# Mutations in a minibinder against a HicB family antitoxin

The target is a type II toxin-antitoxin system HicB family antitoxin.

Target sequence: MKKYKIYFRINEYLMINNYEEIKGDLDSRVIAGKDEDDAISKLRKSLERYMKGTETRTYDLEIGSVEER

Starting binder sequence: MTLREVFQRIREELPDAFIVDVTNDKERRMTILIIRRKPPEPSSEAGRRLARGEPVVLDLEDKEVTIEPDEDDPYLYIAYIVRKEVLNQ

Modelled complex:
Amino acid sequence: MKKYKIYFRINEYLMINNYEEIKGDLDSRVIAGKDEDDAISKLRKSLERYMKGTETRTYDLEIGSVEER
Amino acid sequence: MTLREVFQRIREELPDAFIVDVTNDKERRMTILIIRRKPPEPSSEAGRRLARGEPVVLDLEDKEVTIEPDEDDPYLYIAYIVRKEVLNQ
């Protein structure tokens, strides 16, 4: 197992009639994994509870850079 | 086309880059992205244009995206997403 610092954003897309807005900040976490892809997969799973959408709000996860630690 | 779909199209055009900041500019009625390029070299035509100092324009149905290299930081691009109806006013 290796440790990876993963930079990411959770994008929140607001869709209200004629209005579109995006929120989210760059964040990071250190995740252990067999390789980079395994660590990213674990990160996605850990973030699922924060990304549940509604009729006016949808989410996705954007992975930025990944640094081995 | 939703902003989420626009973001996906930008990711497809710039696979070696990622979005680091988003600003909703209500005065100019646009969304502004700061995008950071991953080293060492771009793997897409759009990325190669930006590396040469050339802007990239994406025509995305009801929206237009203009992506420009930053004047000071060679690893940064600035994207302006605007609805076409705003451009016609």

All structures and binding outcomes here are computed predictions, not laboratory measurements.

## Lysine 63 to histidine

The binder's Lys63, on its fourth strand, forms a salt bridge with target Glu20. Should it become histidine, recognition of the target is predicted to deteriorate. The mutant has no reliable modelled pose, but a shorter, mostly uncharged side chain is probably a poorer partner for glutamate. Lys63 stays.

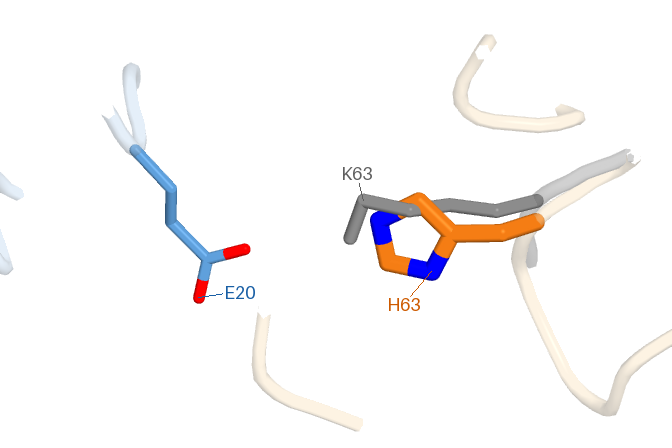
Lysine 63 to histidine beside target Glu20, with the old side chain in gray, the new in orange and the target's in blue. In every panel, a dashed line is a polar contact in that particular model; the text goes by what most predictions agree on, which may be fewer bonds.

## Valine 22 to phenylalanine

Val22, on the binder's first strand, rests against target Ile22. According to the structural model, phenylalanine here increases binding. The ring keeps that contact and also reaches target Arg9 and Lys23, which seems to outweigh a lost hydrogen bond from binder Arg83 to the backbone of target Asn18. Phe22 joins the parent sequence, the design on which later mutants are built and judged.

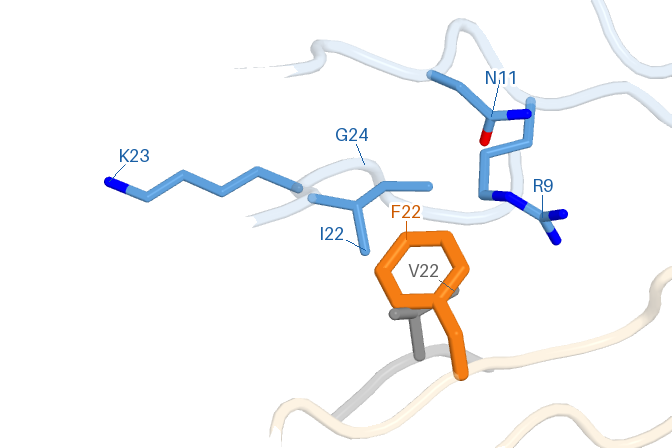
Valine 22 to phenylalanine, with target Arg9, Ile22 and Lys23.

## Phenylalanine 7 to arginine

Phe7, in the binder's first helix, lies against target Tyr13 and Ile22. With arginine there, the mutant is predicted to be a far poorer binder than the parent sequence. Arg7 hydrogen-bonds to Tyr13 and pairs with target Asp60 and Glu62, while binder Arg11 loses its bridge to Asp60. In this pose, the new polar contacts may not repay the lost packing and the competition between arginines. The mutation is dropped.

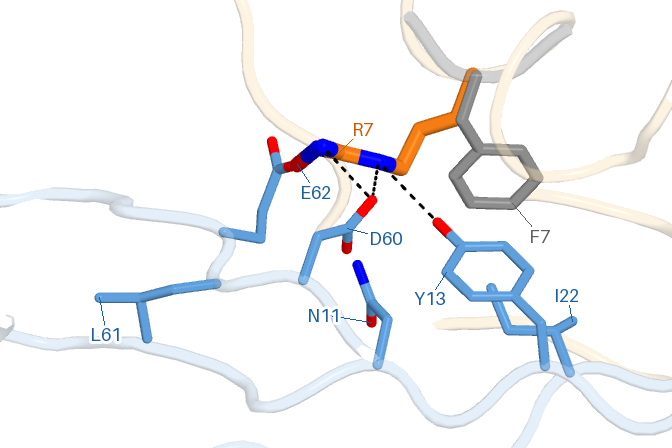
Phenylalanine 7 to arginine, with target Tyr13, Ile22, Asp60 and Glu62.

## Threonine 2 to serine and asparagine 24 to tyrosine

The binder's loop residue Thr2 only grazes target Glu20. Its Asn24, on the first strand, sits against target Glu21 and hydrogen-bonds to the backbone of target Ile22. The computed verdict on serine and tyrosine together is a large loss. No dependable pose emerges, and this mutant cannot separate the two effects. Neither mutation is kept.

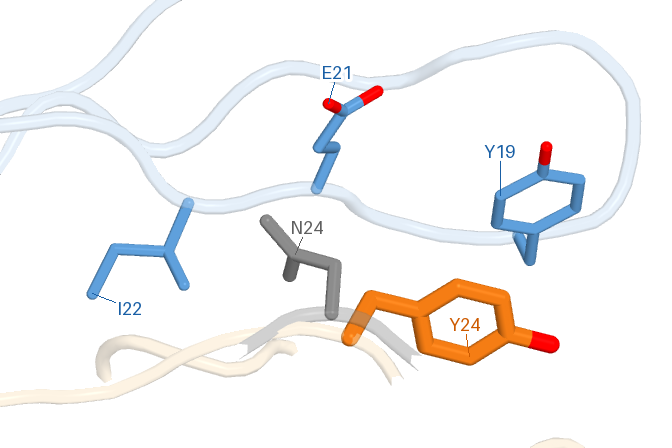
Asparagine 24 to tyrosine, laid onto the parent's pose, with target Tyr19, Glu21 and Ile22.

## Lysine 63 to histidine, with Phe22 present

Binder Lys63 still pairs with target Glu20 in the current parent sequence. Introducing histidine lowers the predicted affinity. His63 makes a hydrogen bond to Glu20 in place of the salt bridge, and binder Ile19 loses its backbone hydrogen bond to target Glu62. Binder Arg83 picks up a bridge to Glu20, apparently without making up the difference. Lys63 stays.

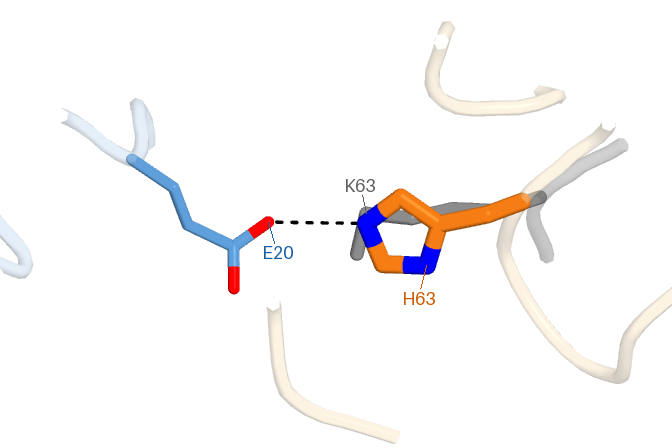
Lysine 63 to histidine, with target Glu20.

## Phenylalanine 7 to tyrosine

This mutation adds a hydroxyl to the binder ring that meets target Tyr13 and Ile22. If we introduce it, the model shows looser binding. Tyr7 leaves both partners to touch and hydrogen-bond with target Glu62. Binder Arg11 loses its bridge to target Asp60, and binder Ile19 its packing against Glu62, so the hydroxyl may be disturbing an existing network. Phe7 stays.

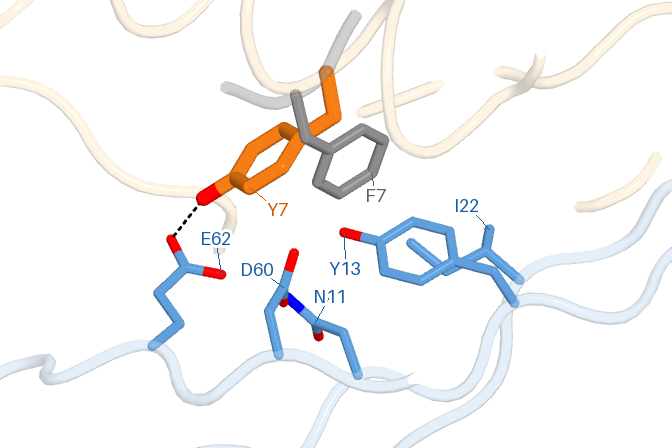
Phenylalanine 7 to tyrosine, with target Tyr13, Ile22 and Glu62.

## Lysine 26 to arginine

Lys26, in a binder loop, brushes target Tyr19 and Glu21. Should it become arginine, recognition is expected to continue essentially unaltered. Arg26 forms a salt bridge with Glu21, but a loop salt bridge competing with water may be worth little. The parent sequence keeps lysine.

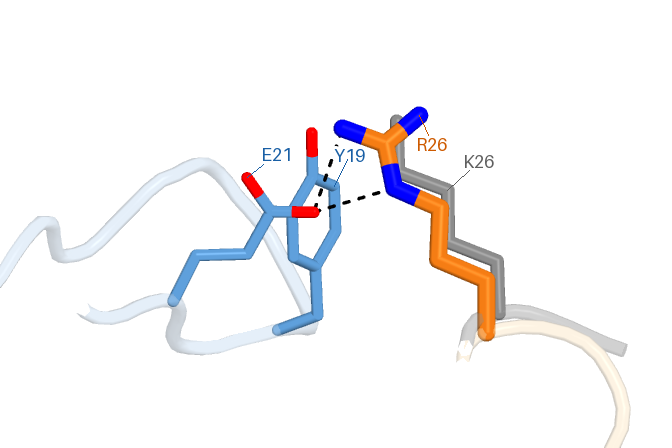
Lysine 26 to arginine, with target Tyr19 and Glu21.

## Phenylalanine 22 to glutamine

Binder Phe22 covers target Arg9, Ile22 and Lys23. According to the structural model, glutamine leaves binding about the same. Gln22 still touches Ile22 and Lys23 and hydrogen-bonds to Arg9, while contacts along the binder's first helix rearrange. Reaching further than valine may therefore matter more than being aromatic. Phe22 is retained.

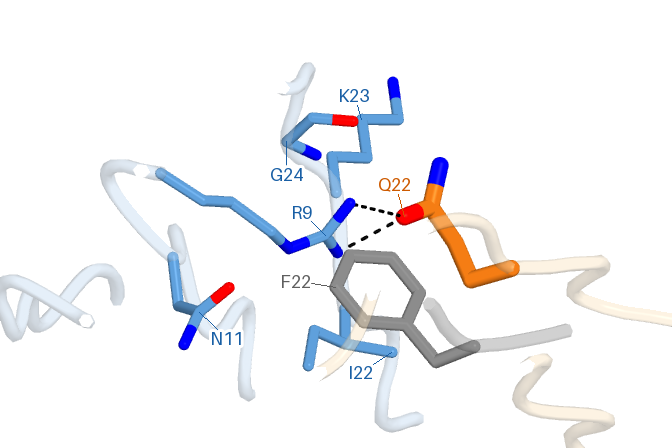
Phenylalanine 22 to glutamine, with target Arg9, Ile22 and Lys23.

## Leucine 3 to isoleucine

Leu3, in the binder's first helix, nestles against target Tyr13 and Glu20 and has a backbone hydrogen bond with the latter. Isoleucine here is predicted to give a poorer binder than the parent sequence. Ile3 keeps these contacts and adds target Ile22, so the contacts do not explain the result. Leu3 stays.

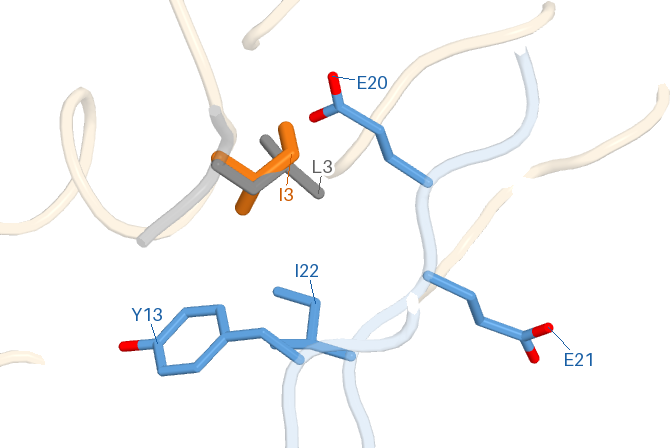
Leucine 3 to isoleucine, with target Tyr13, Glu20 and Ile22.

## Lysine 38 to arginine

Lys38, in a binder loop, makes only glancing contact with target Ile63 and Gly64. The computed verdict on arginine is a gain. Arg38 hydrogen-bonds to the backbone of both residues, probably because its broad guanidinium group can serve neighbouring carbonyls at once. It enters the parent sequence alongside Phe22.

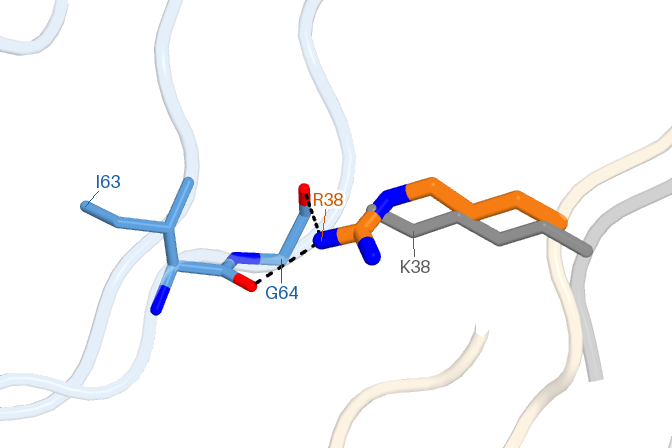
Lysine 38 to arginine, with target Ile63 and Gly64.

## Asparagine 24 to tyrosine

Binder Asn24, which touches target Glu21 and hydrogen-bonds to the backbone of target Ile22, now changes alone. Introducing tyrosine sharply lowers the predicted affinity. The model cannot place the mutant with confidence, but a bulky ring is unlikely to reproduce the small amide's backbone bond. This mutation could also account for the earlier loss with serine at position 2. Asn24 stays.

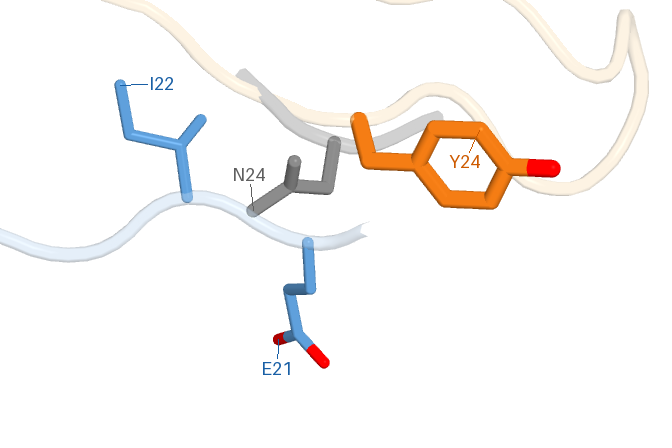
Asparagine 24 to tyrosine, overlaid on the parent's pose, with target Glu21 and Ile22.

## Arginine 11 to glutamate

Arg11, in the binder's first helix, forms salt bridges with target Asp60 and Glu62. If we introduce glutamate, the prediction is much looser binding. There is no trustworthy pose to inspect, though repulsion between the new carboxylate and the two target acids is a likely cause. The mutation is dropped.

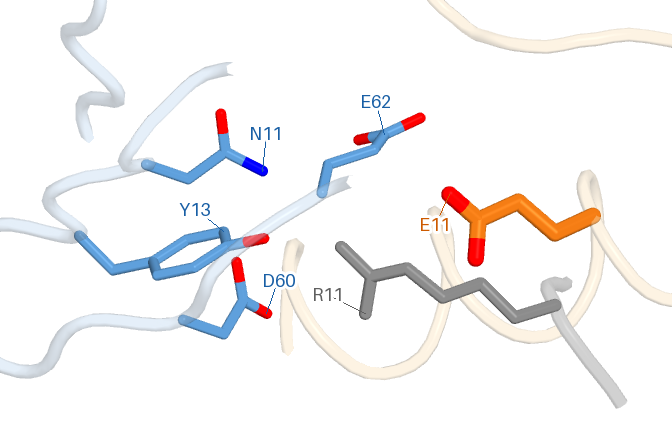
Arginine 11 to glutamate, with target Asp60 and Glu62.

## Arginine 38 to leucine

The binder's loop residue Arg38 holds the backbone of target Ile63 and Gly64. Should it become leucine, recognition is predicted to deteriorate greatly. Leu38 finds no lasting contact, and binder Arg4 loses its hydrogen bond to the backbone of target Tyr59. Taken with lysine's result, this suggests that the site favors a long hydrogen-bond donor. Arg38 stays.

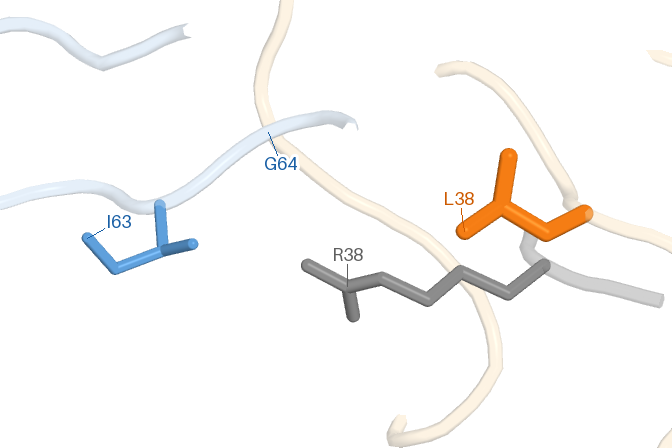
Arginine 38 to leucine, with target Ile63 and Gly64.

## Leucine 3 to phenylalanine and isoleucine 19 to lysine

Binder Leu3 contacts target Tyr13 and Glu20. Binder Ile19, on the first strand, leans on target Glu62 and has backbone hydrogen bonds with it and with target Arg9. According to the structural model, phenylalanine and lysine together greatly decrease binding. The pose is too uncertain to interpret, and either mutation or both could be responsible. Neither is kept.

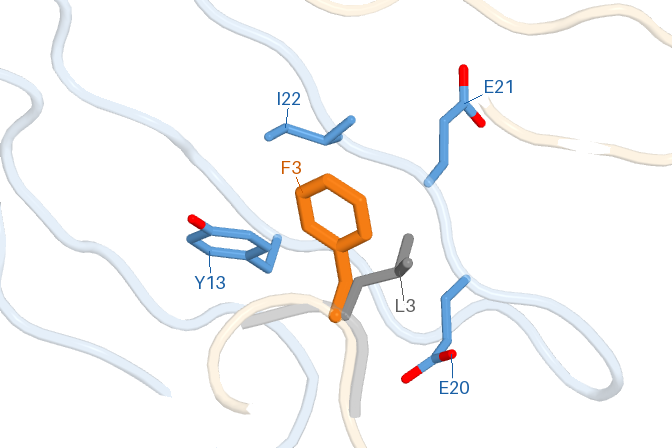
Leucine 3 to phenylalanine, laid onto the parent's pose, with target Tyr13, Glu20 and Ile22.

## Arginine 11 to tyrosine

Here an uncharged ring replaces the binder arginine that bridges target Asp60 and Glu62. The mutant is expected to bind far more poorly than the parent sequence. Tyr11 touches and hydrogen-bonds to Glu62, but binder Ile19 loses its hold on that residue and binder Phe7 leaves target Tyr13. Together with the glutamate result, this points to a need for positive charge. Arg11 stays.

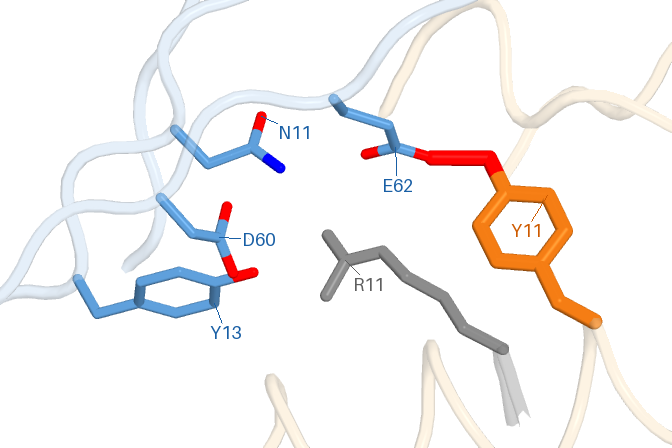
Arginine 11 to tyrosine, with target Tyr13, Asp60 and Glu62.

## Phenylalanine 7 to methionine and lysine 63 to arginine

Binder Phe7 meets target Tyr13 and Ile22, and binder Lys63 pairs with target Glu20. The computed verdict on methionine and arginine together is neutral. Met7 keeps only the Tyr13 contact, while Arg63 preserves the salt bridge and binder Arg83 adds another to Glu20. Both mutations may be tolerated, or their effects may cancel. The parent sequence is unchanged.

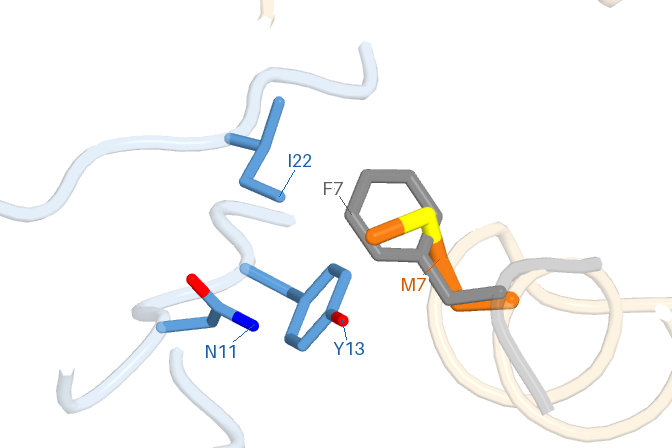
Phenylalanine 7 to methionine, with target Asn11, Tyr13 and Ile22.

## Phenylalanine 7 to arginine and proline 39 to glycine

Binder Phe7 rests on target Tyr13 and Ile22, whereas Pro39, next to Arg38 in a binder loop, has no persistent target contact. Introducing arginine and glycine together raises the predicted affinity, and both enter the parent sequence.

Arg7 now lies along Tyr13 and pairs with target Glu62, and binder Arg11 keeps both its bridges. Binder Leu3, Phe18 and Leu33 gain packing against target Glu21, Glu62 and Ile22, respectively. Gly39 makes no stable contact, but its flexibility may let the binder settle differently. The earlier Arg7 mutant lacked both Gly39 and Arg38, so the reversal cannot be assigned to any single mutation.

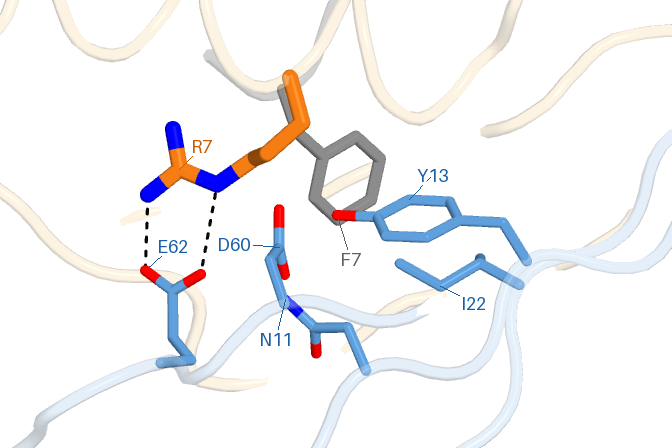
Phenylalanine 7 to arginine, with target Tyr13, Asp60 and Glu62.

## Threonine 31 to isoleucine and isoleucine 34 to lysine

On the binder's second strand, Thr31 skims target Glu20 and Ile22, and Ile34 has no regular contact with the target. If we introduce isoleucine and lysine, respectively, the model shows much looser binding. It offers no convincing pose. A charge at position 34 might upset the binder's own fold, but neither mutation is tested alone. Both are dropped.

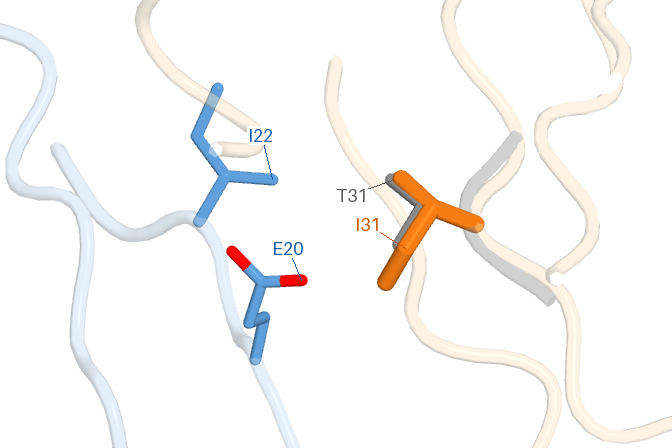
Threonine 31 to isoleucine, overlaid on the parent's pose, with target Glu20 and Ile22.

## The resulting design and what the target wants

The best design carries valine 22 to phenylalanine, lysine 38 to arginine, phenylalanine 7 to arginine and proline 39 to glycine. It is predicted to bind far better than the starting binder, and its interface is modelled with confidence.

Final binder sequence: MTLREVRQRIREELPDAFIVDFTNDKERRMTILIIRRRGPEPSSEAGRRLARGEPVVLDLEDKEVTIEPDEDDPYLYIAYIVRKEVLNQ

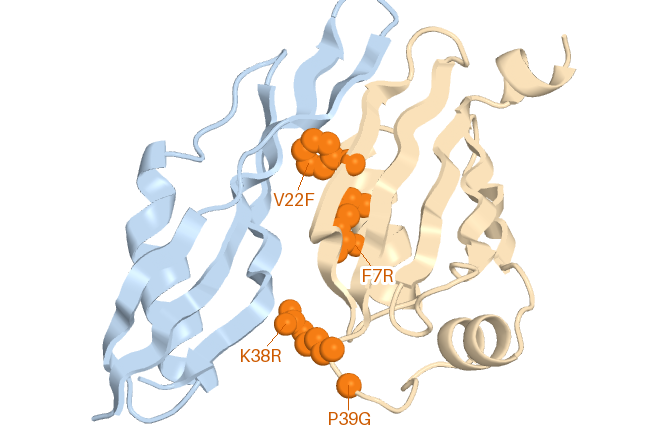
The whole final complex, with the target in pale blue, the binder in pale orange and the side chains that differ from the start as orange spheres.

The predictions favor positive charge facing the target's acids: binder Arg11 against target Asp60 and Glu62, and lysine, or possibly arginine, at binder position 63 against target Glu20. They also favor side chains that hydrogen-bond to the target's backbone, namely Arg38 to target Ile63 and Gly64, and the compact Asn24 to target Ile22. Binder Ile19 and Val20 add backbone hydrogen bonds with target Glu62 and Arg9.

For packing, the predictions prefer leucine at binder position 3 and a side chain at position 22 long enough to reach target Arg9 and Lys23, such as phenylalanine or glutamine. Binder position 7 depends on context. Arginine is favored there in the design with Arg38 and Gly39, where it lies against target Tyr13 without displacing binder Arg11.

The predictions argue against an acidic or aromatic residue at binder position 11, tyrosine at 7 or 24, leucine at 38, histidine at 63 and isoleucine at 3. They also disfavor both mutation pairs that put lysine in place of a strand isoleucine. An added salt bridge or hydrogen bond does not by itself improve predicted binding, so each new contact needs weighing against those it displaces.